# Editing a minibinder against an NAD(P)H-dependent FMN reductase

The target is an NAD(P)H-dependent FMN reductase from Hyphomicrobiales.

Target sequence: MAIRVLVLPGSLSSGSLNTRLAAAATKTLALRGAEVTRVSLGDYPLPFYEGDVDLRGGVPEKARALARQLRAHDAVLIVSPEDNAGIPAVLKNAIDWMGREDVKSFRDRVFALASASSDPFGGLCGLLALRQVLEASALGALVIPEHFLLPDAENAFDEREELKDRTASRRLDGVLQALMQRGAALKLARES

Starting binder, the first template: GRRRRRRRIRRLRRKLRVAELLYEHWYRSQEQVTSSVAAFKKAYAKSGDKSKSGRSEAEALKKISQRFRRRYGRWLRRRQKKIKSLRKELAELL

Computed backbone of the complex, before any changes:
């Protein structure tokens, strides 16, 4: 059975470095035989998260829909920029709503993290902030050890929207392969 | 009976496999965070960057690394206790 992978960009911009990295990752995953779905947070508009939301009307339908996307996949790749050394507001808001809906959406699959940045040291602080939120006991997500950082990314993509640098391309492929393998391994171990 | 005992042995073996996978997972996560921060520090030192923002990022990563080491340390110890307990329980049934 093919591993189902969700690719979740953490930016709303269609032309952003992280949207382009997500597209490149989607291609690589598909070439490796994964069933890949890529979503946009723009298709899941959500109000600002508040803990006082009416329990009867509770979680917005778009948050439920996004959580269903997580549950439909064995593995999730989050491709996110770093905003102020942290998680972008739109992504954090989505995570907060999905966690309110059902924490099992995070606990029953594996995650990998990637970040593209125009900075020479790009993305590590934000990536670690995201890892901390996902791994915290409230959500309890399993994030694979491997991550992908793409610094100096302004000119990293060729005319086919693939990474120009073969070393970077091999690093990305290695992270995606690890994600697929870990998702399959944990699913099998829990089911047997 | 024998059927109940065999079902319990299978359940314990499954729990043990999961616990061992989680231990390896967090062990490697600790190594990855540690090595990533170390690589940043090395590149930052070589760059000659003396800006206030560069120093602030380097200092933040030092604190982030310490926090992850403490957290993963707790999780690894907890998993080690679980593995030991499961192995003891399984040995008593075999």
């Amino acid at each position: 059975m093919a591993i189902r992978v969700l690719v979740l960009p953490g930016s709303l911009s269609s032309g952003s470095l992280n949207t382009r990295l997500a597209a490149a990752a989607t291609k690589t995953l598909a070439l490796r035989g994964a069933e890949v779905t890529r979503v946009s947070l723009g298709d899941y508009p959500l109000p600002f998260y508040e803990g006082d939301v009416d329990l009867r009307g509770g979680v917005p339908e778009k948050a439920r829909a996004l959580a269903r996307q997580l549950r439909a996949h064995d593995a999730v790749l989050i491709v996110s920029p770093e905003d102020n050394a942290g998680i972008p507001a739109v992504l954090k808001n989505a995570i907060d709503w999905m966690g309110r809906e059902d924490v099992k959406s995070f606990r029953d699959r594996v995650f990998a993290l990637a970040s593209a940045s125009s900075d020479p040291f790009g993305g590590l602080c934000g990536l670690l902030a995201l890892r901390q939120v996902l791994e915290a006991s409230a959500l309890g997500a399993l994030v694979i050890p491997e991550h992908f950082l793409l610094p100096d990314a302004e000119n990293a993509f060729d005319e086919r929207e693939e990474l120009k640098d073969r070393t970077a391309s091999r690093r990305l492929d290695g992270v995606l392969q690890a994600l697929m393998q870990r998702g399959a391994a944990l699913k099998l171990a829990r089911e047997s | 009976g024998r059927r109940r005992r065999r079902r319990r042995i299978r359940r314990l073996r499954r729990k043990l496999r999961v616990a061992e996978l989680l231990y390896e997972h967090w062990y490697r996560s600790q190594e990855q965070v540690t090595s990533s921060v170390a690589a940043f520090k090395k590149a930052y030192a070589k760059s000659g960057d003396k800006s206030k923002s560069g120093r602030s990022e380097a200092e933040a990563l030092k604190k982030i690394s310490q926090r992850f080491r403490r957290r993963y340390g707790r999780w690894l110890r907890r998993r080690q206790k679980k593995i030991k307990s499961l192995r003891k329980e399984l040995a008593e049934l075999l």

All structures and binding outcomes here are computed predictions, not measurements.

## Round 1: leucine 21 to arginine, serine 29 to phenylalanine, tyrosine 44 to leucine, arginine 71 to lysine

On the binder's first helix, Tyr44 rests against target Phe121, while Leu21 grazes target Ala185 and Ala189, and Ser29 grazes Arg131, Val143 and Pro145. Arg71, on the second helix, just reaches target Gln132.

The variant is predicted to bind far worse, so the template stays. No reliable pose emerges, leaving the cause unclear, though phenylalanine may be too bulky for serine's place.

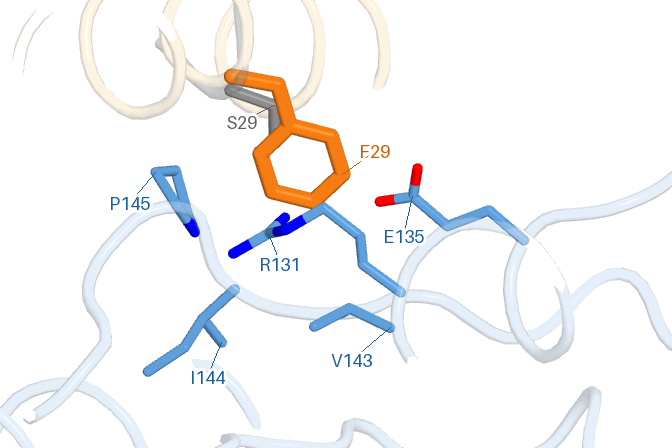
Serine 29 to phenylalanine, overlaid on the template's pose near target Arg131, Val143 and Pro145, with the old side chain gray, the new orange and target residues blue. The close-ups each come from a single predicted structure, whose polar contacts are dashed; the description keeps to bonds found in a majority of the models.

## Round 2: arginine 17 to alanine, alanine 43 to valine, phenylalanine 68 to tyrosine

Binder Arg17 skims target Ala189 and Ser192, and Ala43 skims Phe121. Binder Phe68 lies against the target helix bearing Leu128, Arg131 and Gln132.

The set is predicted to be neutral and is not kept. Ala17 has no lasting contact, Val43 meets target Pro120 and Phe121, and Tyr68 adds backbone hydrogen bonds to Leu128 and Gln132. Extra contacts evidently need not improve a design.

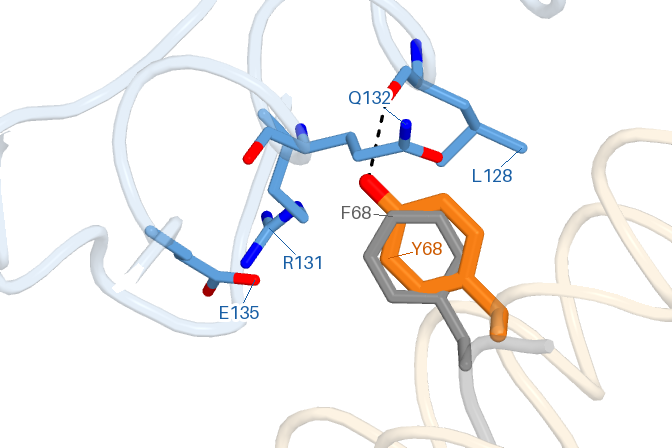
Phenylalanine 68 to tyrosine beside target Leu128, Arg131 and Gln132.

## Round 3: phenylalanine 40 to aspartate, leucine 61 to phenylalanine, tyrosine 72 to arginine

Binder Phe40 touches target Phe121, Leu61 covers Leu124 and Cys125, and Tyr72 leans on and hydrogen-bonds to Glu135.

These edits are expected to reduce affinity sharply and are dropped. Asp40 puts charge against the target's Phe121 ring, and Phe61 shifts to that ring too. Arg72 forms a salt bridge with target Glu135 but approaches the positive Arg131. Each is a plausible cost.

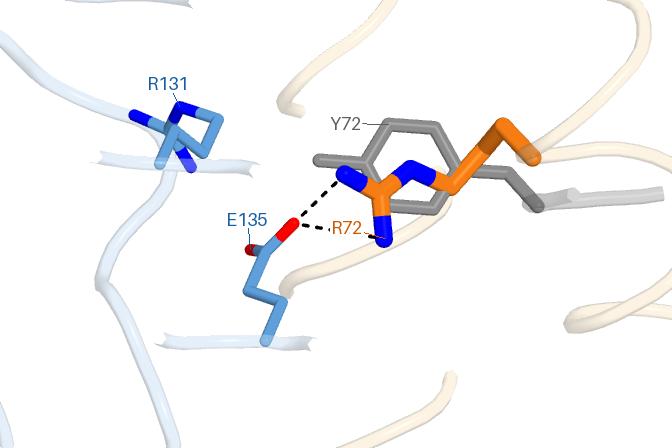
Tyrosine 72 to arginine beside target Arg131 and Glu135.

## Round 4: arginine 14 to serine, serine 36 to valine, phenylalanine 40 to methionine, alanine 43 to methionine

Binder Arg14 touches the target's last residue, Ser192. Ser36 meets target Leu124 and hydrogen-bonds to His147, while Phe40 and, faintly, Ala43 contact Phe121.

The combination is predicted to be strongly deleterious and is discarded. Ser14 bonds to the backbone of target Ala189, Val36 loses the His147 bond, and both methionines reach Phe121. A flexible chain may replace the Phe40 ring poorly, but no edit is isolated.

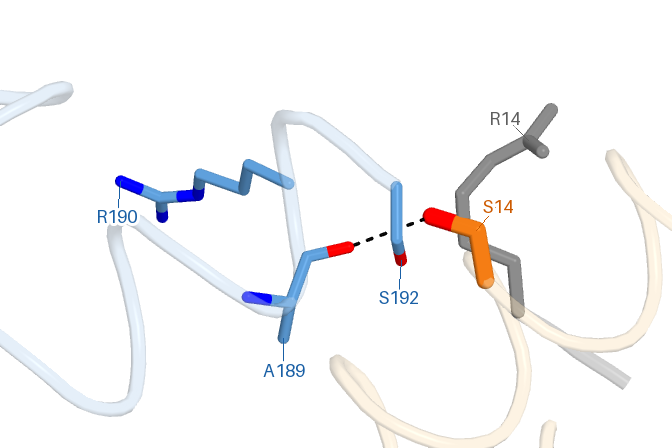
Arginine 14 to serine near target Ala189, Arg190 and Ser192.

## Round 5: valine 18 to glutamine, phenylalanine 68 to glutamine, tyrosine 72 to glutamine, tryptophan 75 to lysine

Binder Val18 sits on target Ala189. The three second-helix aromatics cover the target's Leu128, Arg131, Gln132 and Glu135.

Predicted binding is much worse, and the template stands. The variant cannot be placed with confidence; turning four largely nonpolar side chains polar probably removes too much buried surface.

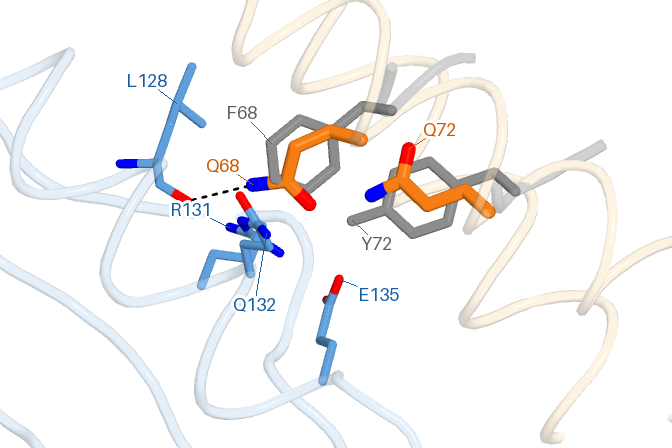
Phenylalanine 68 and tyrosine 72 to glutamine, with target Leu128, Arg131, Gln132 and Glu135.

## Round 6: arginine 14 to glutamate, phenylalanine 68 to tryptophan, arginine 71 to alanine, tyrosine 72 to histidine

Binder Arg14 contacts target Ser192. Phe68, Arg71 and Tyr72 face the target helix from Leu128 to Glu135, Arg71 only loosely.

A large loss of affinity is expected, so nothing carries forward. Without a dependable pose, the charge reversal, the bulkier Trp68 and the shorter His72 all remain suspects.

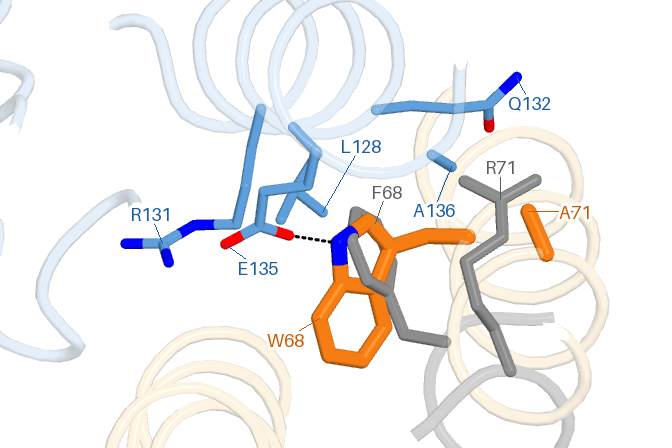
Phenylalanine 68 to tryptophan and arginine 71 to alanine, near target Leu128, Gln132 and Glu135.

## Round 7: glutamine 32 to tyrosine, valine 37 to aspartate, leucine 61 to isoleucine

Binder Gln32 rests on target Pro145, Val37 brushes Leu124 and Leu128, and Leu61 contacts Leu124 and Cys125.

This variant is predicted to bind worse and is set aside. Tyr32 gains a hydrogen bond to target His147 and Ile61 adds Leu128, but Asp37 holds no contact, and binder Arg28, Val33 and Ser36 lose packing. A charge near the target's leucines may unsettle the first helix.

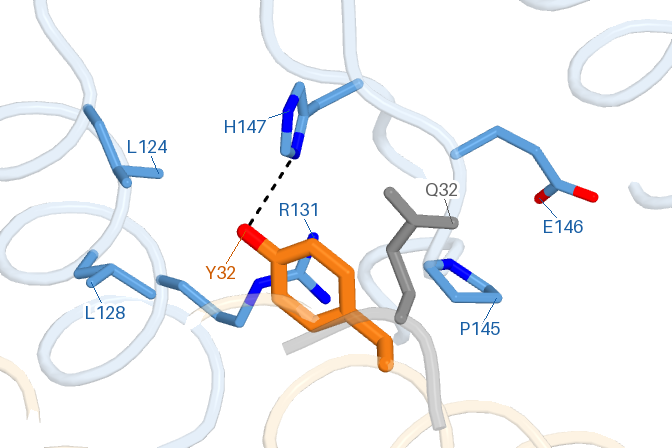
Glutamine 32 to tyrosine beside target Pro145, Glu146 and His147.

## Round 8: leucine 21 to isoleucine, serine 29 to glutamate, tyrosine 72 to histidine

Binder Leu21 lightly touches target Ala185 and Ala189, as Ser29 does Arg131, Val143 and Pro145. Tyr72 bonds to target Glu135.

The edits are predicted to be deleterious and are not adopted. Glu29 pairs with target Arg131 but nears the negative Glu135, which His72 scarcely reaches. Ile21 loses contact, and binder Leu22 and Trp26 leave target Leu142. The salt bridge apparently cannot offset these losses.

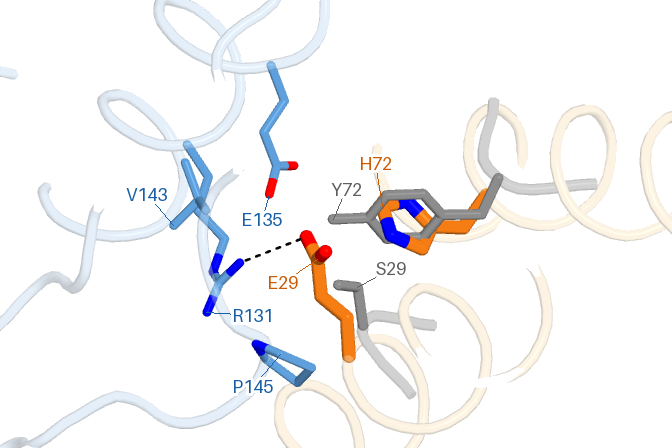
Serine 29 to glutamate and tyrosine 72 to histidine, near target Arg131, Glu135 and Pro145.

## Round 9: serine 29 to asparagine, glutamine 30 to leucine, serine 36 to alanine, leucine 61 to valine

Binder Ser29 grazes the target near Val143, and Gln30 has no stable partner. Ser36 bonds to target His147 and, like Leu61, touches Leu124.

Predicted affinity hardly moves, and the template is retained. Asn29 hydrogen-bonds to target Arg131 and the Val143 backbone, Val61 meets Leu124 and Leu128, and Leu30 and Ala36 make no lasting contact. The His147 bond seems dispensable, or is compensated.

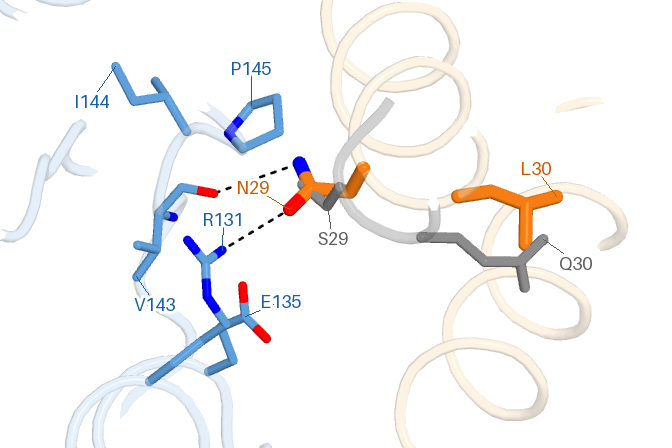
Serine 29 to asparagine and glutamine 30 to leucine, near target Arg131, Val143 and Pro145.

## Round 10: arginine 17 to serine, glutamate 57 to leucine, arginine 67 to histidine, phenylalanine 68 to leucine

Binder Glu57, on the second helix, lies near the like-charged target Glu82. Arg17 skims target Ala189 and Ser192, Arg67 skims Gln132, and Phe68 covers Leu128, Arg131 and Gln132.

The result is predicted to be neutral, leaving the template unchanged. Leu57 removes the repulsion and meets target Cys125, His67 rests on Gln132, and Ser17 loses contact. Leu68 keeps target Leu128 and Gln132, suggesting that a ring is unnecessary there.

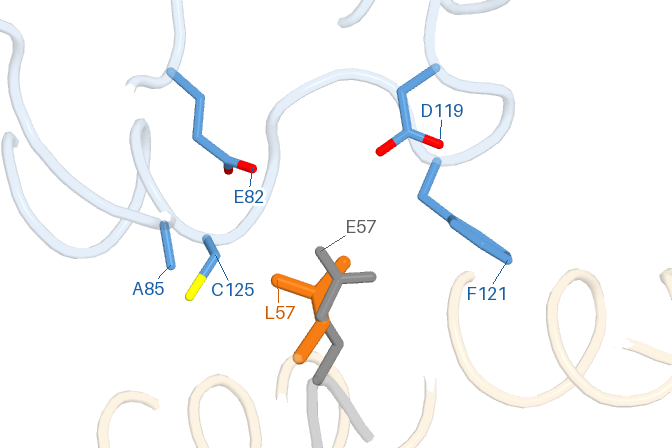
Glutamate 57 to leucine near target Glu82, Phe121 and Cys125.

## Round 11: serine 36 to alanine, phenylalanine 40 to tyrosine, tyrosine 72 to phenylalanine

Binder Ser36 and Tyr72 hydrogen-bond to target His147 and Glu135 respectively, and Phe40 contacts Phe121.

Although only hydroxyls change, the variant is predicted to bind far worse and is dropped. It has no trustworthy pose. Since Ala36 is tolerated in round 9, the hydroxyl added at 40 or removed at 72 is the likelier cause.

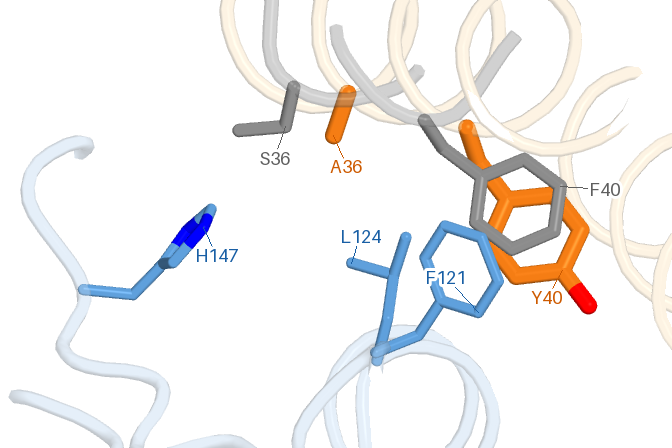
Phenylalanine 40 to tyrosine and serine 36 to alanine, with target Phe121, Leu124 and His147.

## Round 12: histidine 25 to arginine, tryptophan 26 to leucine, isoleucine 64 to tyrosine

Binder His25 and Trp26 lie on target Leu142, with His25 also bonding to the Val143 backbone. Ile64 touches target Leu128.

The set is expected to reduce affinity greatly and is rejected. No convincing pose remains to explain why, though Arg25 might repel target Arg182 and Tyr64 might crowd Leu128.

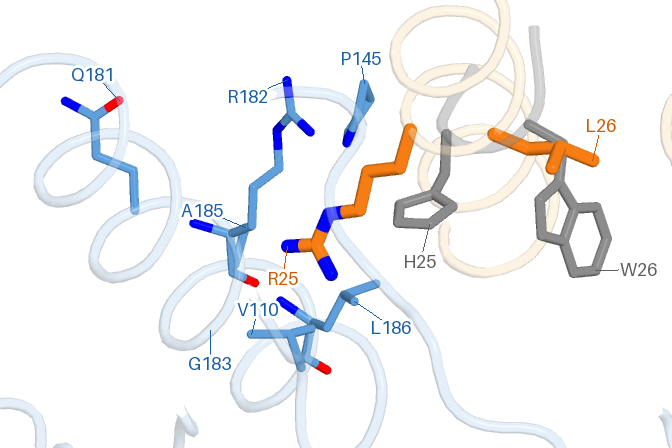
Histidine 25 to arginine and tryptophan 26 to leucine, overlaid on the template's pose near target Pro145, Arg182 and Leu186.

## Round 13: histidine 25 to asparagine, phenylalanine 68 to leucine, arginine 71 to methionine

Binder His25 contacts target Leu142 and bonds to the Val143 backbone. Phe68 spans target Leu128, Arg131 and Gln132, the last of which Arg71 brushes.

These edits are predicted to be beneficial, and the variant becomes the template. Asn25 keeps the backbone bond and adds target Pro145, Leu68 holds Leu128 and Gln132, and Met71 reaches Ala136. Leu68 also appears in a neutral set, so the compact amide or the new nonpolar contact may matter more.

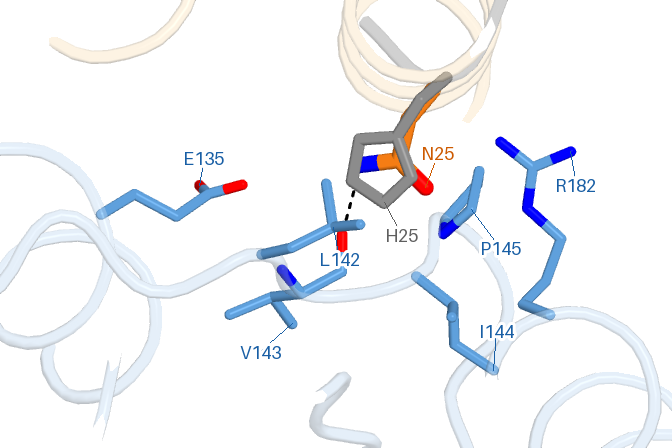
Histidine 25 to asparagine beside target Leu142, Val143 and Pro145.

## Round 14: arginine 28 to leucine, glutamine 32 to tryptophan, glutamate 57 to histidine, leucine 61 to valine

Binder Arg28 touches target Pro145 and pairs with Glu146, but sits near the positive Arg182. Gln32 contacts target Pro145 and His147. Glu57 lies near target Glu82 and, like Leu61, touches Cys125.

The variant is predicted to bind better and takes over as the template. Leu28 keeps target Pro145 while giving up the salt bridge, and Trp32 spreads across Pro145, Glu146 and His147. His57 hydrogen-bonds to target Glu82 and meets Ala85, Phe121 and Cys125; Val61 retains Cys125. Broader packing and relief of two repulsions plausibly combine.

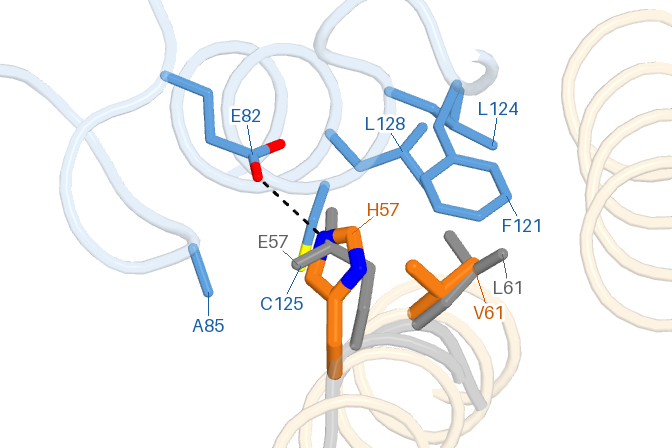
Glutamate 57 to histidine and leucine 61 to valine, near target Glu82, Ala85, Phe121 and Cys125.

## Round 15: arginine 14 to valine, asparagine 25 to glutamate, phenylalanine 40 to tryptophan, alanine 43 to glutamate

Binder Arg14 touches target Ser192, and Asn25 bonds to the Val143 backbone. Phe40 and Ala43 lie against target Phe121.

The edits are predicted to be severely deleterious, and the template holds. Glu25 trades the backbone bond for a salt bridge with target Arg182, while Trp40 and Glu43 still touch Phe121. Val14 and binder residues 17, 18 and 21 lose their contacts, suggesting that this end of the helix loosens.

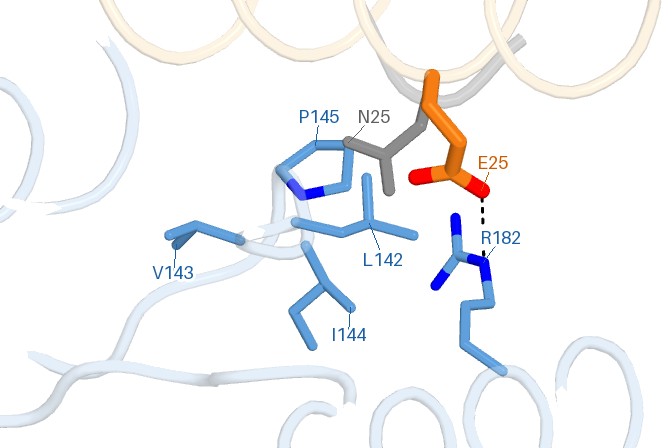
Asparagine 25 to glutamate near target Leu142, Val143 and Arg182.

## What this target wants

The best design combines the edits of rounds 13 and 14 and is predicted to bind far better than the start, with a confidently modelled interface.

Final binder: GRRRRRRRIRRLRRKLRVAELLYENWYLSQEWVTSSVAAFKKAYAKSGDKSKSGRSHAEAVKKISQRLRRMYGRWLRRRQKKIKSLRKELAELL

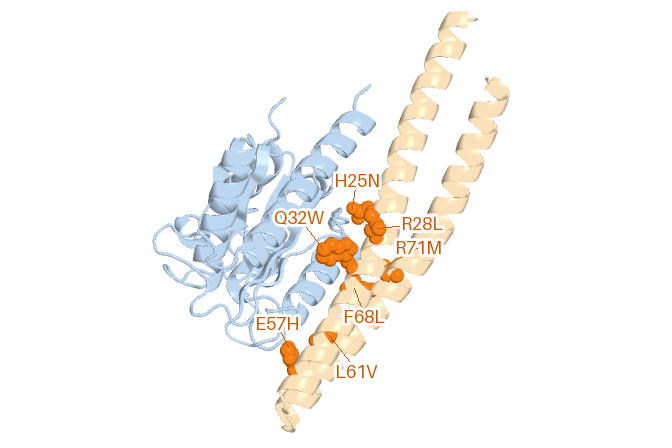
The final complex, with the target pale blue, the binder pale orange and side chains that differ from the start as orange spheres.

Because edits always come in groups, preferences at single positions are inferences. On the binder's first helix, the predictions favor a compact, neutral hydrogen-bonding residue at 25 for the target's Val143 backbone, with Leu28 and Trp32 covering Pro145. They favor keeping Phe40 against target Phe121 and Leu124, and Arg14 near Ser192: every variant replacing either fares far worse.

On the second helix, they favor His57 beside target Glu82, followed by aliphatic side chains at 61, 64 and 68 and methionine at 71 along the target helix from Cys125 to Ala136. Tyr72 appears to need both its ring and its hydroxyl at target Glu135, since no variant replacing it matches the template.

The predictions disfavor charges beside the target's Phe121 and leucines, and bulky rings at binder positions 29, 61 and 64. They also give little reason to chase salt bridges: each variant that adds one, to target Arg131, Glu135 or Arg182, is predicted to bind worse.